The surface covered by the binder, a nanobody, lay across several β-strands and an adjoining loop of the target, an intracellular proteinase inhibitor BsuPI domain-containing protein from Bacillales. None of these binders was made or assayed, and all structures and binding outcomes were computed.

Target sequence: MKWDGKVTVDVDQATFTFTVKNNSEQPIILEFPTSQSYDYSVYNAQGERVYHFSKGKMFLQALQYKTLNKGEQIQFESIWNYKTNEAERVPAGMYTVNAILTIRKINDTLVHSQPSTTFEFYIPAENTAFK

Starting binder, the first parent sequence: QVQLQESGGGLVQPGGSLRLSCAASGFSISNLPMSWVRQAPGEGREWVSSIGSSGTNKYYDDSVKGRFTIARDNVKNTLYLLMDSLKSDDTAVYYCTTMRFGGDRDRLQRVWGQGTQVTVSS

This is the structural model for those sequences.
């Protein structure tokens, strides 16, 4: 199983795409304890958290199961408007995303830790003079 | 002790190739993004290339795109930079770097290598 992320960067927002893929020969069944499928946090160049996706969000408290046969994948998309959880725009610069797949079990076996992926990206300076 | 150590730098003629290595010790890079940054004499640090924790997503500065290839080997705990078609403008100290969690999920800490010199000269 592979959990990965990528980003498309625009002047006013980033679009994150997270993918879980079954790259093994056997089917996998993912158990999610709530309606939440993923979470992520964004950190500035100093390593400080500036955004936490799930903060202040509500999720249904219902078990979810997703089956991935060999080679199958699920993609999740999230748009971040470059604002902190307090709605303050972050400055231009380098940022780091850590994203997790919020599963509890794989094939009825508790995971020791949720799958995690981390990548860096650059937020451009605002250039409203050319819009 | 958390450490990144670069190697593989040297003197090369324009058009030549070099392969840089960055060995991590005291921690695993398997879940961490890795980057190469370079600094020419009297200049600020310039981002060169980054690779995500999985090794699938690779990003390059436009000045090196098509000439440099970033790679990682999580089993060997090592980051690589394959540099082809080297130019005099590529002369710099090359650093590998990453961001890792300490004990607090609210903060990442940046780890820098000591650097390896690349000199492209006729």
């Amino acid at each position: 199983m592979k959990w990965d992320g990528k980003v498309t960067v625009d002047v006013d927002q980033a679009t994150f795409t997270f993918t879980v893929k079954n790259n093994s020969e056997q089917p996998i069944i993912l158990e999610f304890p709530t309606s939440q499928s993923y979470d992520y946090s964004v950190y500035n160049a100093q390593g400080e958290r500036v955004y936490h996706f799930s903060k202040g969000k509500m999720f249904l408290q219902a078990l979810q199961y997703k089956t991935l046969n060999k080679g199958e994948q699920i993609q999740f998309e999230s748009i971040w408007n470059y604002k902190t959880n307090e709605a303050e725009r972050v400055p231009a610069g380098m940022y780091t995303v850590n994203a997790i797949l919020t599963i509890r079990k794989i094939n009825d076996t508790l995971v020791h830790s949720q799958p995690s992926t981390t990548f860096e990206f650059y937020i451009p300076a605002e250039n409203t003079a050319f819009k | 002790q958390v450490q990144l150590q670069e190697s593989g730098g040297g003197l090369v003629q324009p058009g030549g190739s070099l392969r840089l290595s960055c060995a991590a010790s005291g921690f695993s890079i398997s879940n961490l993004p890795m980057s190469w940054v370079r600094q020419a004499p009297g200049e600020g640090r310039e981002w060169v290339s980054s690779i995500g924790s999985s090794g699938t997503n690779k990003y390059y500065d436009d000045s090196v795109k098509g000439r440099f290839t970033i790679a990682r080997d999580n089993v060997k705990n090592t980051l690589y930079l394959l540099m082809d078609s080297l130019k005099s403008d590529d002369t710099a100290v090359y650093y590998c770097t990453t961001m890792r969690f300490g004990g607090d999920r609210d903060r990442l800490q940046r780890v820098w290598g000591q650097g390896t010199q690349v000199t492209v000269s006729s």

Residues were numbered sequentially along each chain, without an antibody scheme. Of the binder's three complementarity-determining loops, CDR1 rested on target residues Thr118 to Glu120, CDR2 reached Asp4 to Lys6, and CDR3 followed the stretch from Tyr43 to Arg49.

## Round 1: M99L

In the prediction, M99L seemed neutral for binding. Met99 in CDR3 had only grazed the target's Asn44, Ala45, Gly47, Thr96 and Glu120. Leucine settled against Gly47, but the binder's Phe101 and Leu108 lost their packing with target Tyr43 and Thr96, respectively, perhaps cancelling the gain. The parent sequence was retained.

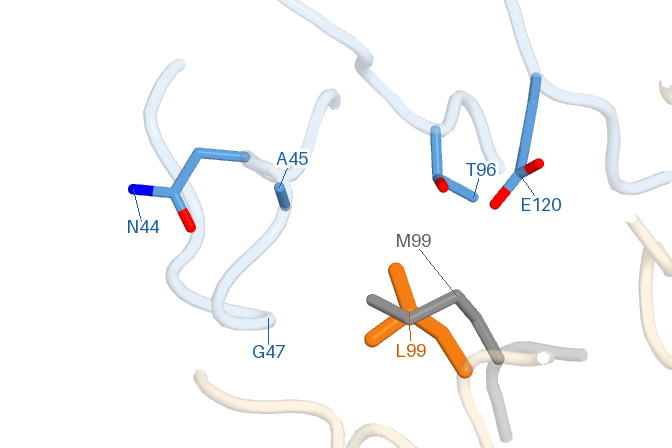
M99L is shown with the old side chain in gray, the new one in orange, and target Asn44, Ala45, Gly47, Thr96 and Glu120 in blue. Dashes in these pictures mark polar contacts in a single prediction; the discussion ignores those that don't recur across predictions.

## Round 2: T56F

The binder with T56F was predicted to be weaker than the parent sequence and was set aside. Thr56 in CDR2 had hydrogen-bonded to target Asp4, whereas phenylalanine, which has no hydroxyl, found no lasting partner. Binder Arg107 also lost its packing against target Glu48.

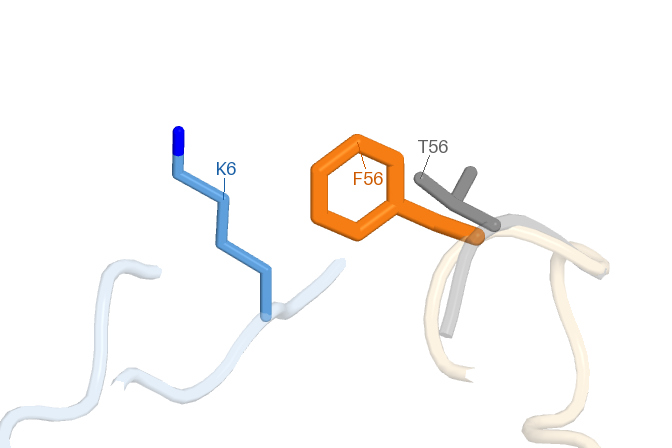
T56F is shown near target Lys6, with the old binder superimposed on the new pose.

## Round 3: Y59F

The Y59F variant was judged equivalent to the parent sequence in computed binding and was not adopted. Tyr59 in CDR2 had brushed target Lys6, Val7 and Glu120, and phenylalanine lay just as loosely by Glu120 and Phe121. The hydroxyl appeared dispensable, and new contacts from binder Ser50, Ser53 and Asn57 brought no evident benefit.

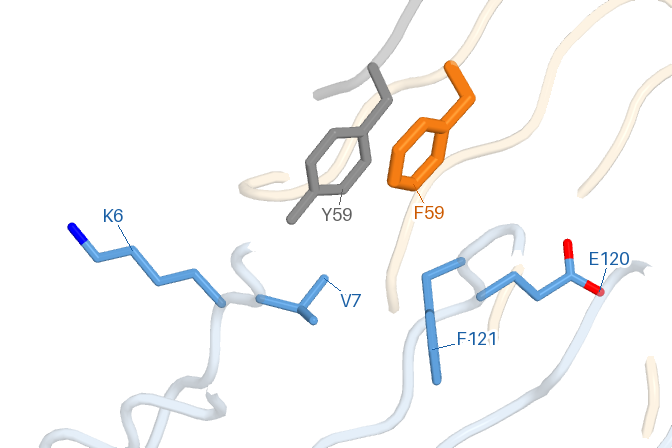
Y59F is shown with target Lys6, Val7, Glu120 and Phe121.

## Round 4: N57R

Carrying N57R, the binder was essentially unchanged in predicted binding, so the parent sequence stood. Asn57 in CDR2 had hydrogen-bonded to target Asp4 and the Gly5 backbone. Arginine replaced these bonds with a salt bridge to Asp4 and still lay against target Lys6, whose like charge may have offset the attraction.

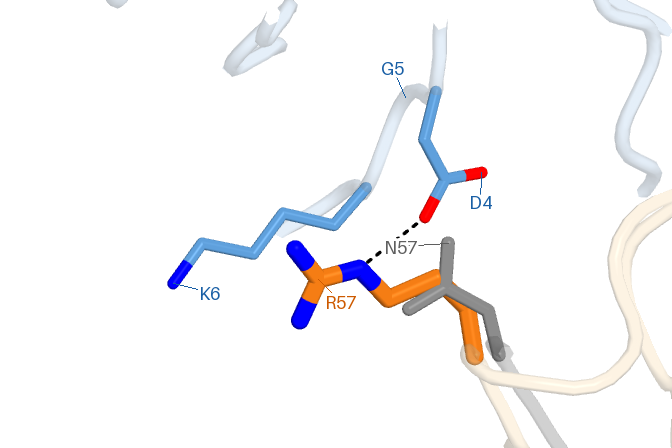
N57R is shown beside target Asp4, Gly5 and Lys6.

## Round 5: S28T

Had S28T been made, the modelling suggested, binding would probably have been unaffected. Neither residue at this CDR1 position held a steady contact with the target. In CDR3, Asp106 lost its backbone bond to target Arg49 and Arg107 disengaged from target Glu48, without apparent cost. The swap was not kept.

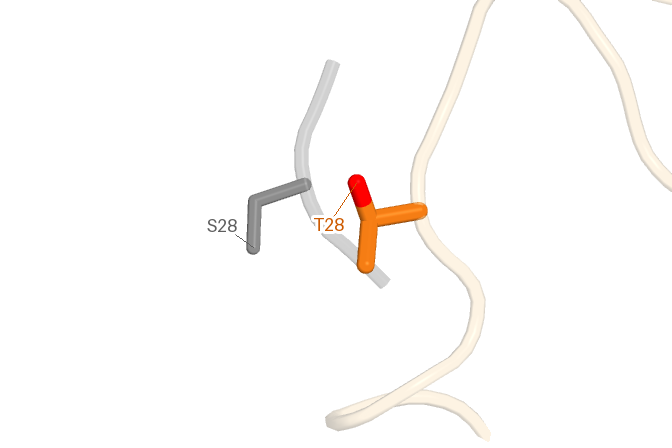
S28T is shown with no target residue near enough to be drawn.

## Round 6: T56Y

For T56Y, predicted affinity went down, and threonine stayed. Although tyrosine also carries a hydroxyl, it only skimmed target Asp4 and the hydrogen bond was lost. The long aromatic side chain presumably placed that group too far out.

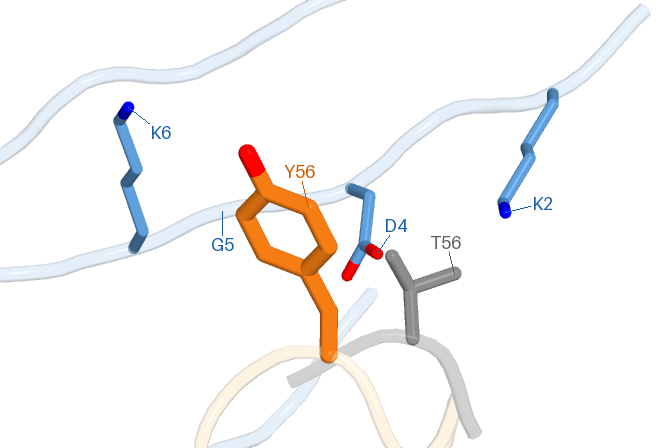
T56Y is shown with target Lys2, Asp4, Gly5 and Lys6.

## Round 7: M99Y

M99Y seemed to hurt modelled binding and was dropped. Like methionine, tyrosine made only glancing contact with target Ala45, Thr96 and Glu120, while binder Pro33 lost its packing against target Phe119. The ring may have been too bulky to fit without disturbing CDR1.

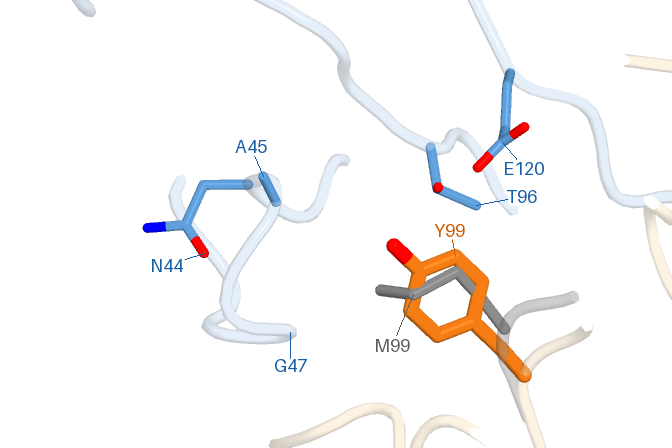
M99Y is shown among target Asn44, Ala45, Gly47, Thr96 and Glu120.

## Round 8: Y59D

The binder with Y59D was comparable in predicted affinity to the parent sequence, which was retained. Aspartate gave up tyrosine's faint contacts with target Lys6, Val7 and Glu120, suggesting that the ring contributed little in this background.

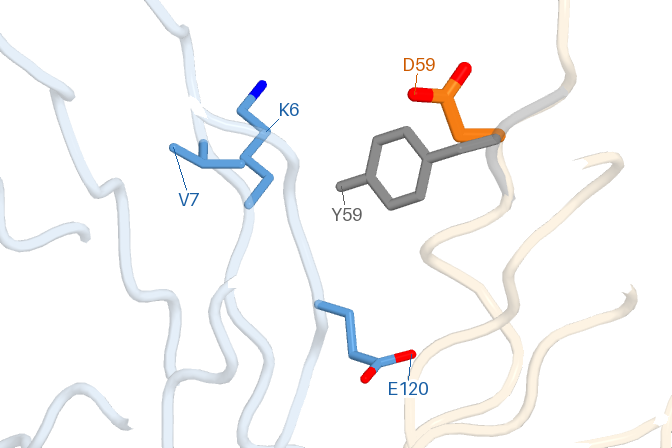
Y59D is shown near target Lys6, Val7 and Glu120.

## Round 9: R105K

Assessed against the parent sequence, R105K gave equivalent computed binding and was not carried forward. The backbone of this CDR3 residue kept its hydrogen bond to target Tyr43 but lost the one to Arg49. Lysine also avoided the close approach to that arginine's positive charge, so the two changes may have balanced.

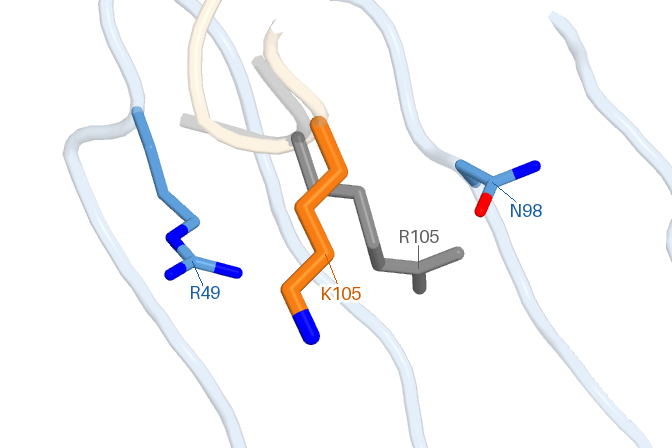
R105K is shown with target Arg49 and Asn98.

## Round 10: M99H

Carrying M99H, the binder was severely impaired in predicted binding, and the swap was rejected. Histidine exchanged methionine's light contacts for a hydrogen bond to target Thr96. The contacts did not explain so large a loss, although partly burying a polar ring may have cost more than the bond returned.

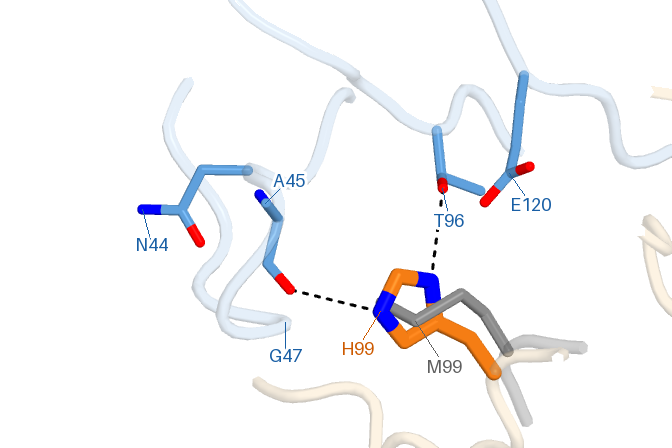
M99H is shown among target Asn44, Ala45, Gly47, Thr96 and Glu120.

## Round 11: N57L

Had N57L been made, binding would be expected to suffer, so asparagine remained. Leucine rested against target Lys6 and Phe119 but could not reproduce the hydrogen bonds to Asp4 and Gly5. Given that arginine had been tolerated, this position appeared to need a polar partner for Asp4.

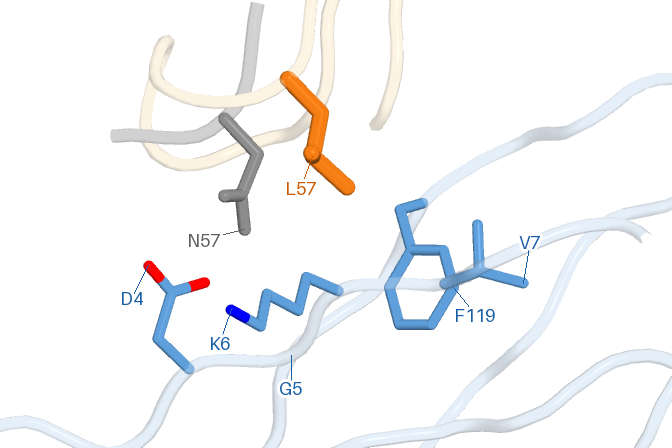
N57L is shown with target Asp4, Gly5, Lys6, Val7 and Phe119.

## Round 12: S54G

For S54G, predicted affinity went up, and the variant became the parent sequence. Ser54 in CDR2 had hydrogen-bonded to target Asp4, whereas glycine bonded through its backbone to target Lys2. Binder Asn57 gained packing against target Phe119, while Arg107 lost its packing against target Glu48. Glycine's small size and flexibility may have let the loop sit more comfortably.

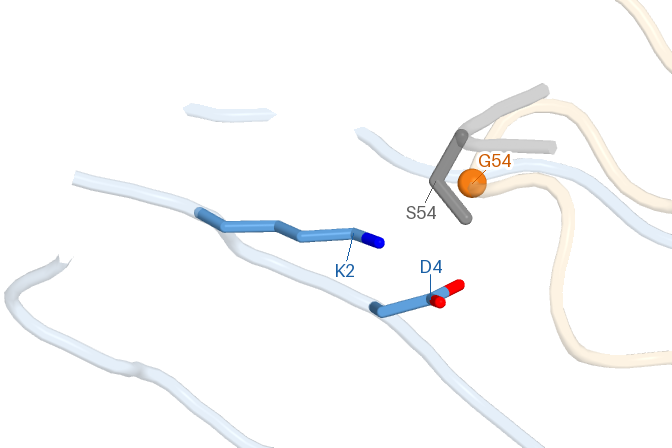
S54G is shown beside target Lys2 and Asp4.

## Round 13: T56E

T56E seemed to weaken modelled binding relative to the new parent sequence and was discarded. Glutamate leaned on target Lys6 but forfeited the hydrogen bond to Asp4. As with both aromatic swaps, that loss was the likely cause, possibly compounded here by repulsion between the acids.

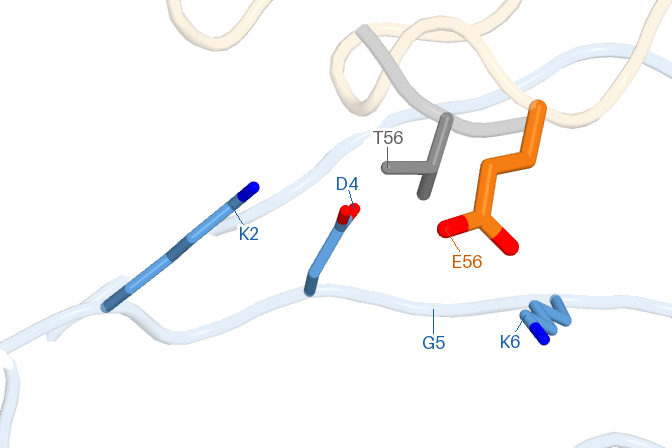
T56E is shown with target Lys2, Asp4, Gly5 and Lys6.

## Round 14: M99L

The binder with M99L, now alongside S54G, was predicted to be stronger than the parent sequence and replaced it. Where methionine had sat loosely, leucine pressed against both Gly47 and Thr96 of the target. Binder Ser50, Tyr59 and Arg107 gained contacts with target Glu120, Met94 and Glu48, respectively, though binder Phe101, Arg105 and Leu108 lost some of theirs. Since this swap had been neutral in round 1, its value apparently depended on Gly54.

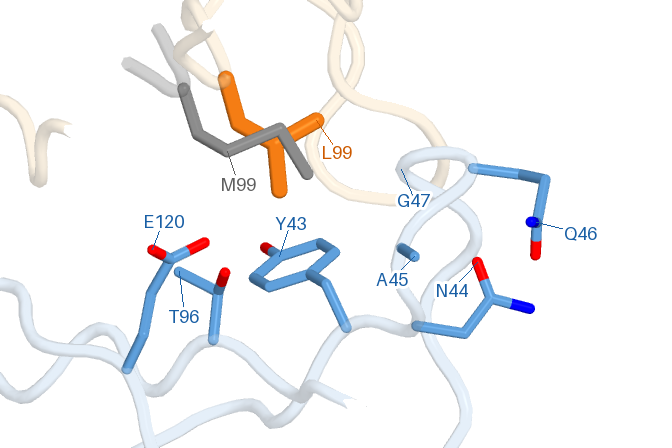
M99L is shown with target Tyr43 to Gly47, Thr96 and Glu120.

## Round 15: Y59V

The Y59V variant was judged worse in computed binding and was not kept. In this parent sequence Tyr59 lay against target Met94 and Tyr122, whereas the shorter valine merely brushed Glu120. Binder Leu99 also slipped from target Gly47, although Phe101 and Leu108 regained packing. The ring had probably acquired a role that it lacked when aspartate was tolerated.

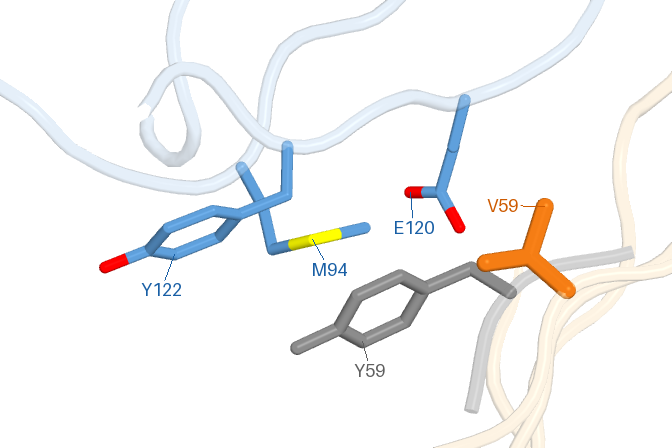
Y59V is shown near target Met94, Glu120 and Tyr122.

## Round 16: G54N

Carrying G54N, the binder was greatly impaired in predicted binding, so glycine stayed. Gly54 had only grazed target Asp4 in this parent sequence, while asparagine packed against it and hydrogen-bonded to both Asp4 and the Trp3 backbone. However, binder Tyr59 lost its hold on target Met94 and Tyr122, suggesting that the added side chain displaced CDR2.

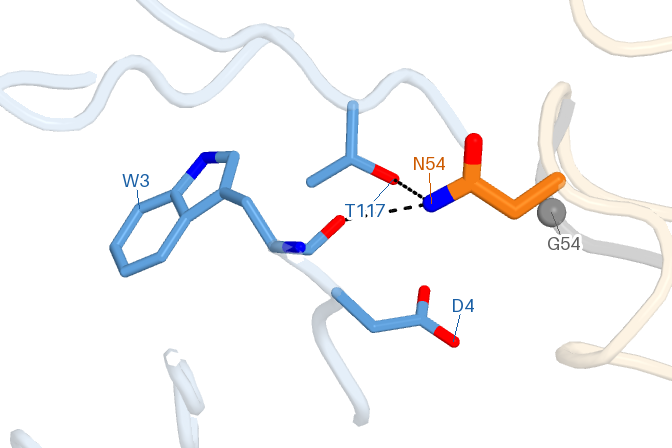
G54N is shown with target Trp3, Asp4 and Thr117.

## Round 17: L108A

Had L108A been made, binding would probably have improved, according to the prediction, and the swap was kept. Alanine gave up leucine's packing against target Tyr43 but preserved the backbone hydrogen bond from CDR3 to target Gly47. Framework residues Val37 and Trp47 now met target Met94 and Tyr122, respectively, and binder Asn57 bonded to target Asp4. Some CDR2 contacts with target Met94, Phe119 and Glu120 were lost. Removing bulk may have allowed the framework to settle closer.

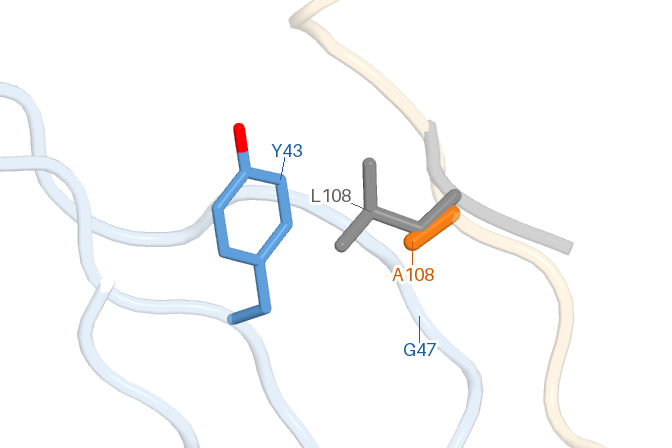
L108A is shown beside target Tyr43 and Gly47.

## The resulting design

The best design was S54G+M99L+L108A, which had a confidently modelled interface and was predicted to bind far better than the starting binder.

Final sequence: QVQLQESGGGLVQPGGSLRLSCAASGFSISNLPMSWVRQAPGEGREWVSSIGSGGTNKYYDDSVKGRFTIARDNVKNTLYLLMDSLKSDDTAVYYCTTLRFGGDRDRAQRVWGQGTQVTVSS

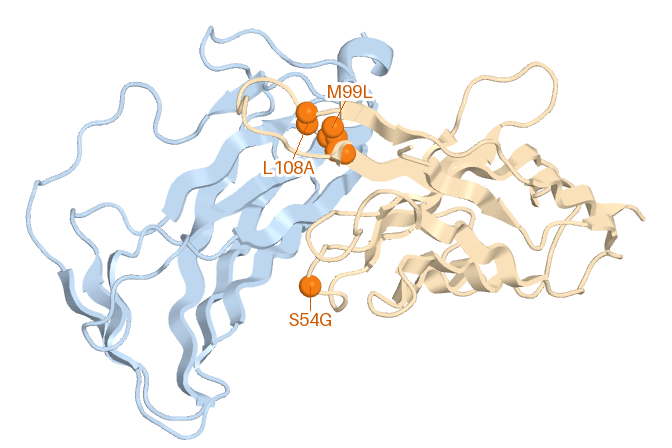
The whole final complex is shown with the target in pale blue, the binder in pale orange, and the changes S54G+M99L+L108A as orange spheres.

The predictions favored a binder that met the target's Asp4 with polar side chains: a short hydroxyl-bearing residue at position 56 and a hydrogen-bond donor, asparagine or arginine, at 57. They preferred glycine at 54 and, with it, a branched aliphatic leucine at 99 against target Gly47 and Thr96. Alanine was favored over leucine at 108, where the backbone supplied the hydrogen bond.

Several unchanged residues also carried the modelled interface, though they were never varied. Binder Pro33 and Ser53 lay along the strand around target Thr118, Ser35 and Arg110 engaged target Glu120, and Phe101 covered target Tyr43. Binder Asp106 and Arg107 formed salt bridges with target Arg49 and Glu48, while hydrophobic framework residues surrounded target Met94.

The predictions disfavored aromatic or acidic residues at binder position 56, leucine at 57, tyrosine at 99, and valine at 59 once the ring there was engaged. Histidine at 99 and asparagine at 54 fared worst despite forming new hydrogen bonds, which suggested that fit to this surface mattered more than an added polar contact.